# Reading side-chain substitutions in a minibinder against a CPCC domain protein

The target is a cysteine-rich CPCC domain-containing protein from Actinomycetes: MHVNESDGTGGADGADWPTAPDGGRPARYPCVACGHTVFEDPPGSSMICPVCKWEDDASQLRWPTMERGANRVSLVEAQRTYALAGVSEERFASLARPPGPGEEVVPGWRPVDASDSFEAPLVQDRPWPADRTVLYWWTRRFWRRDDG

The starting design is a minibinder of 93 residues: SEERKAELRKQIAELLKEIAELEDIEMEVDPDELEDGFSELKNKFGNKHKGILKALSALRAKLFNQTEETLKQLVKDLKAVVEEAAELRRQRQ

Folding the sequences together gives this model.
């Protein structure tokens, strides 16, 4: 049973990701550990967030408590560590940096919390979505928003 | 055997160090902590070459079950990554 109605107004956070207004830059996507708009590809790129050093592993986005994916720590733990220390894992502290221009936190981003519905680690109740941005838990388009 | 796996892990560590050296990255790799070596290399590598980063991510995942066969395949696959890194270095010189 899935209810499409969400918490209110249509979401600017649900359709497109921030791009430069001039259209000359590629669309960029948020790092899910720190929220900063740093990635050139949708979830699953294997690229490294230049701010917090989180590796973009779609599995750890789909299963936020999953440890030992591309990152040693889970997404939930990386979000905590970033809030405290500015890096996804303390061992990479010397490689992290503050966000630069154009790397703002995406509007509406927040850490995962207990109200968000997720599959148990590695459990696939559904096939992988073709549009992996529906895995972004903070958005109206979050694929499990009404499962809970 | 455990001795053969230990030798293969040393080879993998040396290959990771070689990839680092081709990008002028200084790092040490502990053959008993290969996952950490992959992660450190990728984090110091940064987003210079998407293809190499994706390859390293896929190869790190094979460390989940370290049998002699998977370690042999890792050696083969990392040698291919070394060749790719060496070619990219030649192209920028």
């Amino acid at each position: 049973m899935h209810v499409n109605e969400s918490d209110g107004t249509g979401g600017a956070d649900g359709a497109d990701w921030p791009t430069a207004p001039d259209g000359g830059r590629p669309a960029r996507y948020p790092c899910v550990a720190c929220g900063h708009t740093v990635f050139e590809d949708p979830p699953g790129s294997s690229m490294i967030c230049p701010v917090c050093k989180w590796e973009d592993d779609a599995s750890q986005l789909r299963w936020p408590t999953m440890e030992r994916g591309a990152n040693r720590v889970s997404l939930v733990e990386a979000q905590r560590t970033y809030a405290l220390a500015g890096v996804s894992e303390e061992r990479f502290a010397s490689l992290a940096r503050p966000p630069g221009p154009g790397e703002e936190v995406v509007p509406g981003w927040r850490p995962v919390d207990a109200s968000d519905s997720f599959e148990a680690p590695l459990v696939q109740d559904r096939p992988w979505p073709a549009d992996r941005t529906v895995l972004y838990w903070w958005t109206r388009r979050f694929w499990r928003r009404d499962d809970g | 055997s455990e001795e053969r796996k230990a030798e293969l892990r040393k080879q993998i560590a040396e290959l990771l160090k070689e990839i680092a050296e081709l990008e002028d990255i200084e790092m040490e790799v502990d053959p008993d902590e290969l996952e950490d070596g992959f992660s450190e290399l990728k984090n110091k590598f940064g987003n210079k070459h998407k293809g190499i980063l994706k390859a390293l991510s896929a190869l790190r995942a094979k460390l989940f079950n370290q049998t002699e066969e998977t370690l042999k395949q890792l050696v083969k696959d990392l040698k291919a990554v070394v060749e790719e890194a060496a070619e990219l270095r030649r192209q920028r010189q």

The site combines strands and loops of the target. Its M47, I48 and F92 offer nonpolar surface, E40, D41 and E55 carry negative charge, and R68, R72 and R91 carry positive charge. The binder meets them with helix 2, helix 3 and the connecting loop. All structures and changes in binding described here are computational predictions, and none has been checked by experiment.

Each variant is made from, and compared with, the parent sequence, meaning the best design up to that point.

## The helices facing the target's strands

K54Y, in helix 3, is predicted to be tolerated, with no clear change. The binder's lysine only grazes target S45 and S46, and the tyrosine similarly skims S45 and M47, so the ring appears to find little surface to bury. Binder R60 meanwhile trades its hydrogen bond to the backbone of target G69 for a salt bridge with target E55. The substitution is not kept.

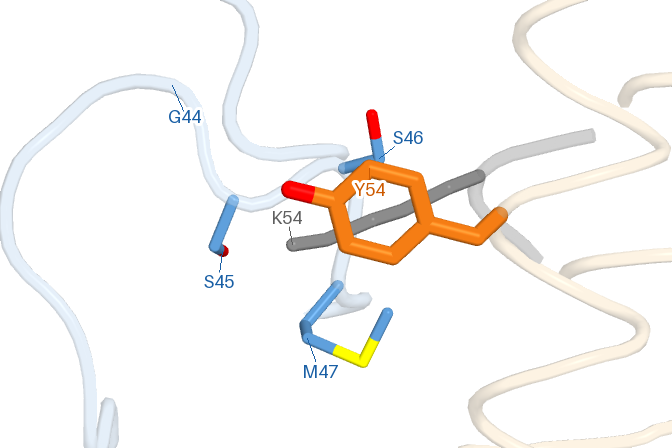
K54Y beside target G44, S45, S46 and M47, with the old side chain in gray, the new one in orange and target residues in blue. Here and below, any dashes link polar atoms that lie close in one sampled model; the text follows the consensus of the predictions, so the two can differ.

Combining S39E in helix 2 with L53I in helix 3 is predicted to be damaging. Binder S39 lies just within reach of target A70, R91 and F92, whereas the glutamate forms salt bridges with target R72 and R91. At binder position 53, both leucine and isoleucine rest against target M47.

Elsewhere, binder D36 loses its salt bridge with target R91, and binder N47 stops packing against target I48. The new carboxylate may compete with D36 for the arginine, but neither substitution can be blamed alone. Both are set aside.

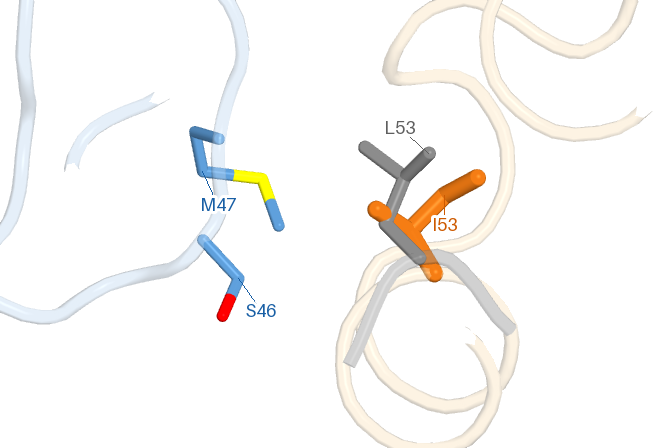
L53I with target S46 and M47.

K42R, in helix 2, is predicted to be strongly damaging. The binder's lysine lies against target E55 and forms a salt bridge with it, and arginine does the same while also touching target I48. However, the backbone hydrogen bond from binder N43 to target K53 disappears, as does the salt bridge from binder K50 to target E40. Fitting the larger guanidinium group may disturb the surrounding interface even though the charge is conserved. The parent sequence keeps K42.

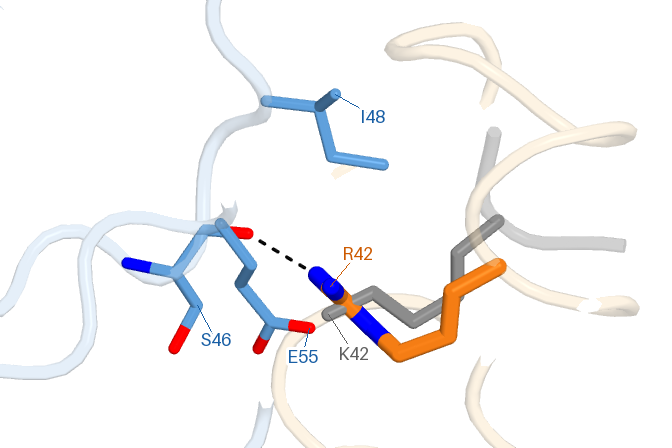
K42R with target S46, I48 and E55.

## The charged patches

For K44L in helix 2 together with K50E in helix 3, the predicted effect is strongly damaging. Leucine preserves the packing of binder K44 against target L95. Binder K50 starts with salt bridges to target E40 and D41 and lies along target M47; glutamate keeps the M47 contact but loses the bridges and brings a negative charge close to D41. Repulsion is a likely cause, although K50E is not tested separately. Neither substitution is carried forward.

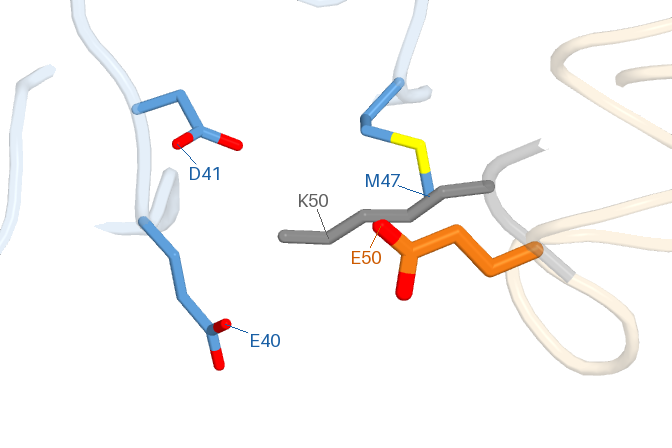
K50E with target E40, D41 and M47.

D36Q, in helix 2, is predicted to be damaging. The binder's aspartate forms salt bridges with target R72 and R91, while the neutral glutamine offers only a hydrogen bond to R91. The adjacent binder E35 also loses its salt bridge with target R68, so the cost may reflect a wider loosening along the arginine-bearing loops. D36 stays.

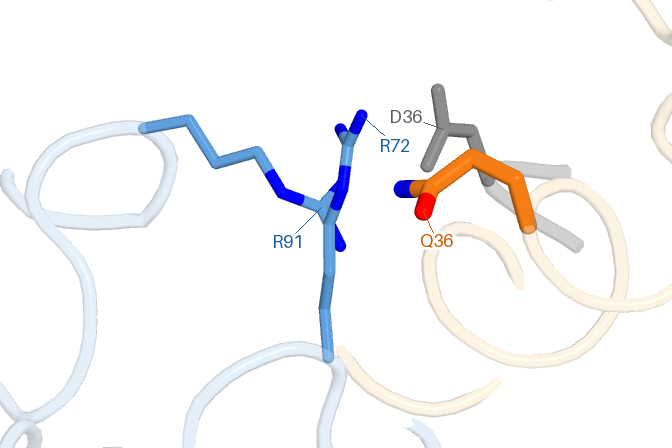
D36Q with target R72 and R91.

A variant carrying K42E and K50M is predicted to be strongly damaging. It cannot be placed reliably on the target, so its contacts are unknown. In the parent sequence, binder K42 pairs with target E55, and binder K50 with target E40 and D41. Removing both positive charges and adding a negative one plausibly makes this face a poor match for those acidic residues. The pair is dropped.

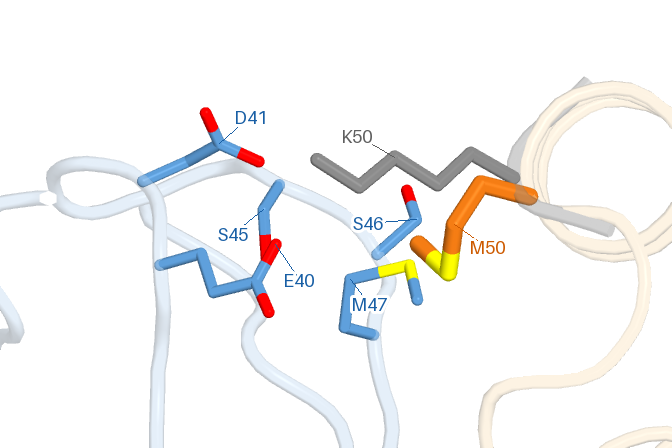
K50M, with the variant superimposed on the parent sequence's pose, near target E40, D41, S45, S46 and M47.

K42L is predicted to be tolerated, leaving the design about level with the parent sequence. Leucine gives up the salt bridge to target E55 and only brushes that residue and target I48. Binder R60 takes up a salt bridge with E55 and moves its hydrogen bond from the backbone of target G69 to that of A70, while binder L53 gains contact with target S46. These adjustments may offset the loss, and they suggest that the lysine's salt bridge is replaceable. With no clear gain, K42 remains.

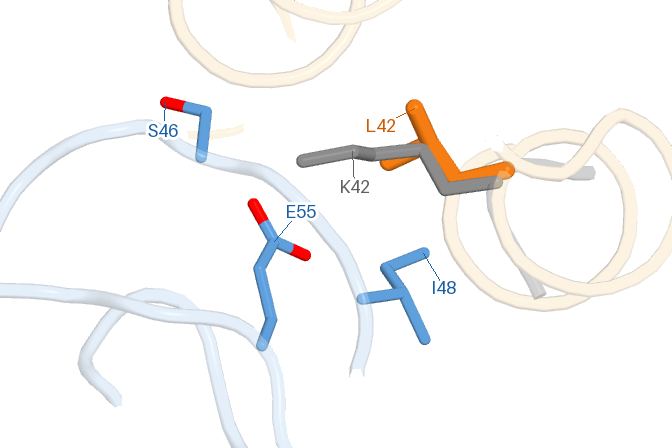
K42L with target S46, I48 and E55.

## Helix 2 and the surface around target R91 and F92

N43V is predicted to be advantageous. Binder N43 packs against target K53 and F92 and makes a backbone hydrogen bond to K53. Valine keeps the packing without that bond. A compact nonpolar group probably suits the aromatic ring and the lysine's hydrocarbon stem better than an amide, which is costly to withdraw from water. The N43V variant becomes the parent sequence.

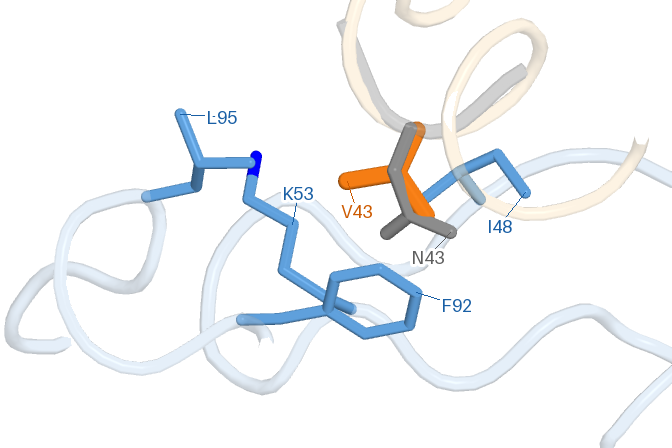
N43V with target I48, K53, F92 and L95.

On this background, D36L is predicted to be tolerated, with neither clear benefit nor harm. The salt bridges to target R72 and R91 give way to leucine packing against R72, and binder R60 exchanges its bond to the target G69 backbone for a salt bridge with target E55. A negative charge thus seems optional at binder position 36. Leucine may fare better than glutamine because it adds packing and leaves binder E35 paired with target R68, though the two variants have different parent sequences. D36 is retained.

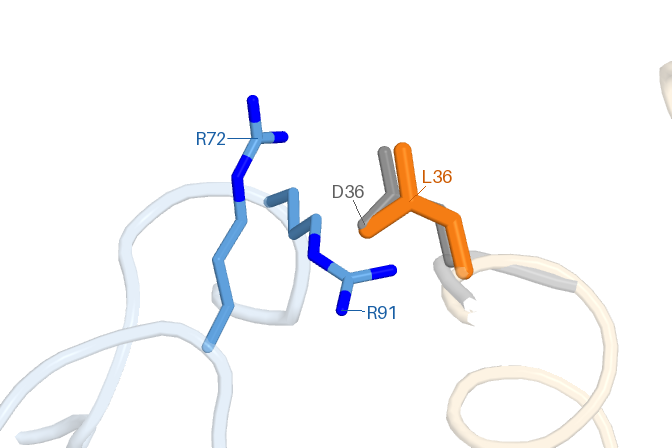
D36L with target R72 and R91.

The prediction for V43Y is strongly damaging. Tyrosine keeps valine's contacts with target K53 and F92, reaches target I48 and hydrogen-bonds to the K53 backbone. Yet binder E35 loses its salt bridge with target R68, and binder N47 loses its packing against I48. Binder R60 again switches from the target's G69 backbone to E55. The large ring seems to make its own contacts at the expense of the overall fit, and valine stays.

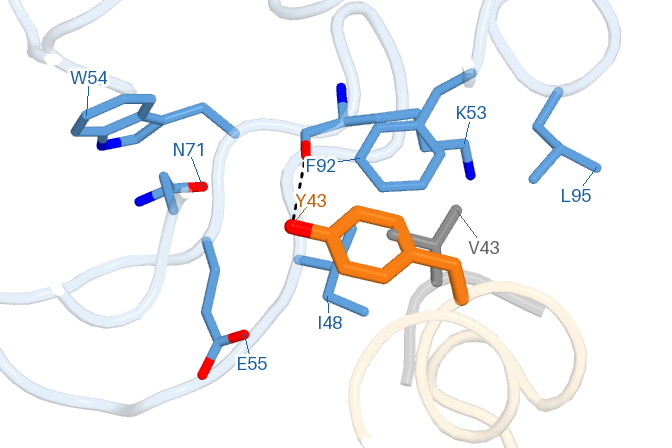
V43Y among target I48, K53, W54, E55, N71, F92 and L95.

## The binder's connecting loop

N47H is predicted to be strongly damaging. Binder N47 nestles against target M47 and I48 and hydrogen-bonds to the I48 backbone, whereas histidine holds no lasting contact with the target. Binder K50 regains a salt bridge with target D41, which is evidently not enough. Bonding to a strand's backbone demands precise reach and direction, which the small amide probably supplies better than the ring. The parent sequence is unchanged.

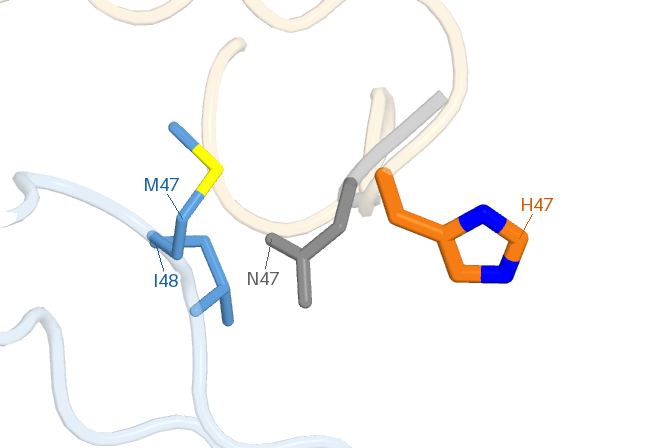
N47H with target M47 and I48.

## The target loop from R68 to R72

In helix 2, S39Q is predicted to be advantageous. Serine makes only glancing contact with target A70, R91 and F92. The longer glutamine packs against target N71 and F92 and forms hydrogen bonds with target E89, R91 and the backbone of R72.

An amide both donates and accepts hydrogen bonds, which may suit this mixture of acidic, basic and backbone partners. Unlike the earlier variant containing S39E, this one also leaves the salt bridges of binder D36 intact. S39Q joins N43V in the parent sequence.

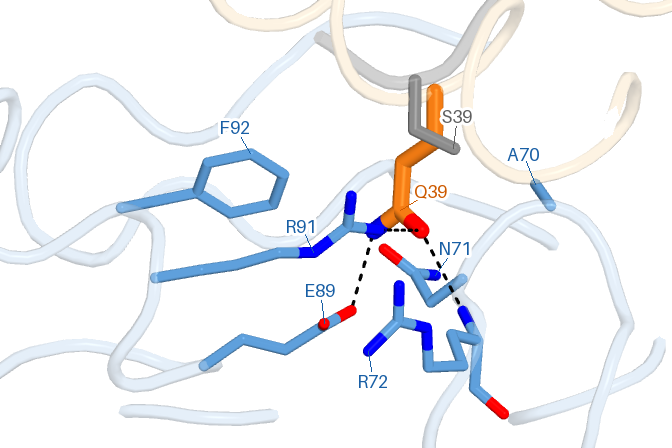
S39Q among target A70, N71, R72, E89, R91 and F92.

Together, F45M in helix 2 and R60H in helix 3 are predicted to be advantageous. Neither phenylalanine nor methionine at binder position 45 touches the target consistently. Binder R60 packs against target G69 and A70 and hydrogen-bonds to the G69 backbone, while histidine keeps only the A70 packing. The contacts do not explain the gain, and it cannot be assigned to either substitution. Both enter the parent sequence.

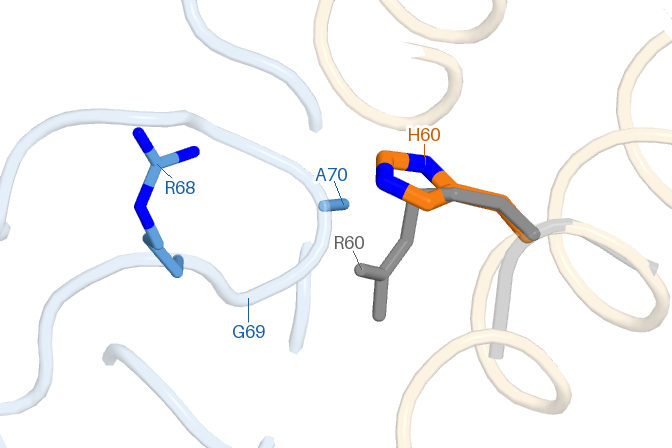
R60H with target R68, G69 and A70.

## The surface around target M47 and E55

Pairing K42Y with K50I is predicted to be damaging. Tyrosine still lies against target E55 and adds a hydrogen bond to the backbone of target A70, and isoleucine still touches target M47. The lysines' salt bridges with target E55 and E40, however, are gone.

Binder Q39 also rearranges, losing its packing against target N71 and its bonds to E89 and the R72 backbone, and instead packing against R72 and bonding to the A70 backbone. Binder L53 gains contact with target I48. Either the lost charges or the altered glutamine network could account for the decline. Both lysines are kept.

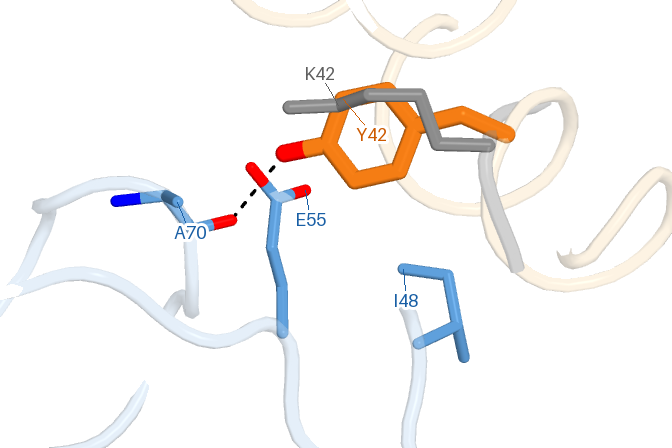
K42Y with target I48, E55 and A70.

N47V with K50H is predicted to be strongly damaging. In the binder's loop, valine scarcely reaches target I48, giving up asparagine's close packing and its bond to the target backbone. Histidine at binder position 50 stays against target M47 but lacks the salt bridge to target E40. The result is consistent with the sensitivity seen for N47H, although both substitutions may contribute. Neither is adopted.

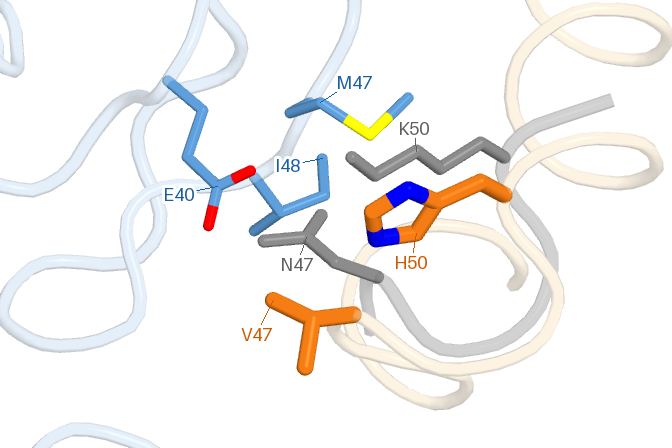
N47V and K50H with target E40, M47 and I48.

## The interface as a whole

The best design overall carries S39Q, N43V, F45M and R60H: SEERKAELRKQIAELLKEIAELEDIEMEVDPDELEDGFQELKVKMGNKHKGILKALSALHAKLFNQTEETLKQLVKDLKAVVEEAAELRRQRQ

Relative to the starting design, this combination is predicted to be strongly advantageous, and its interface is modelled with confidence.

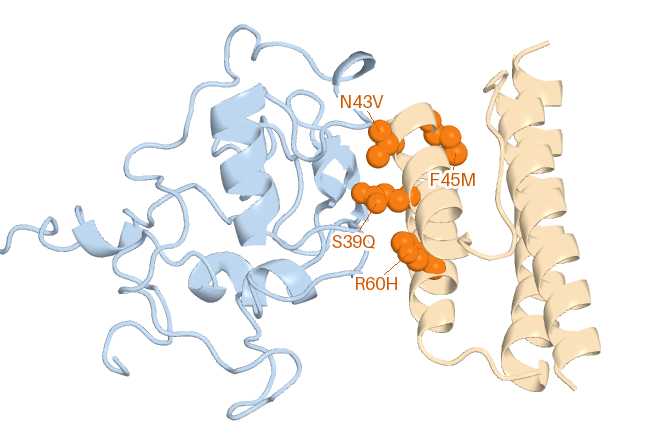
The whole final complex, with the target in pale blue, the binder in pale orange and the side chains that differ from the start as orange spheres.

The predictions favor a binder whose side chains fit the site without displacing their neighbors' contacts. In helix 2, that means glutamine at position 39, reaching the polar groups of target N71, R72, E89 and R91, and a compact nonpolar valine at 43, against target K53 and F92. In the loop, they favor asparagine at 47, bonded to the backbone of target I48. Lysine at binder position 50, near target E40 and M47, also appears preferred, although it is only ever replaced alongside another residue. Binder M45 and H60 are supported only as a pair.

Around these positions, binder E35 and D36 pair with the target's arginines, binder K42 and S57 engage target E55, and binder L53 and K54 cover target M47. There is some latitude here, since leucine at binder position 36 or 42 and tyrosine at 54 are each predicted to be tolerated.

On the binder, the predictions argue against glutamine at 36, arginine at 42, a ring as large as tyrosine at 43, replacement of N47 and, less directly, negative charge facing the target's acidic residues. Added contacts alone are a poor guide, because several variants gain them locally while losing others across the interface and are predicted to bind less well.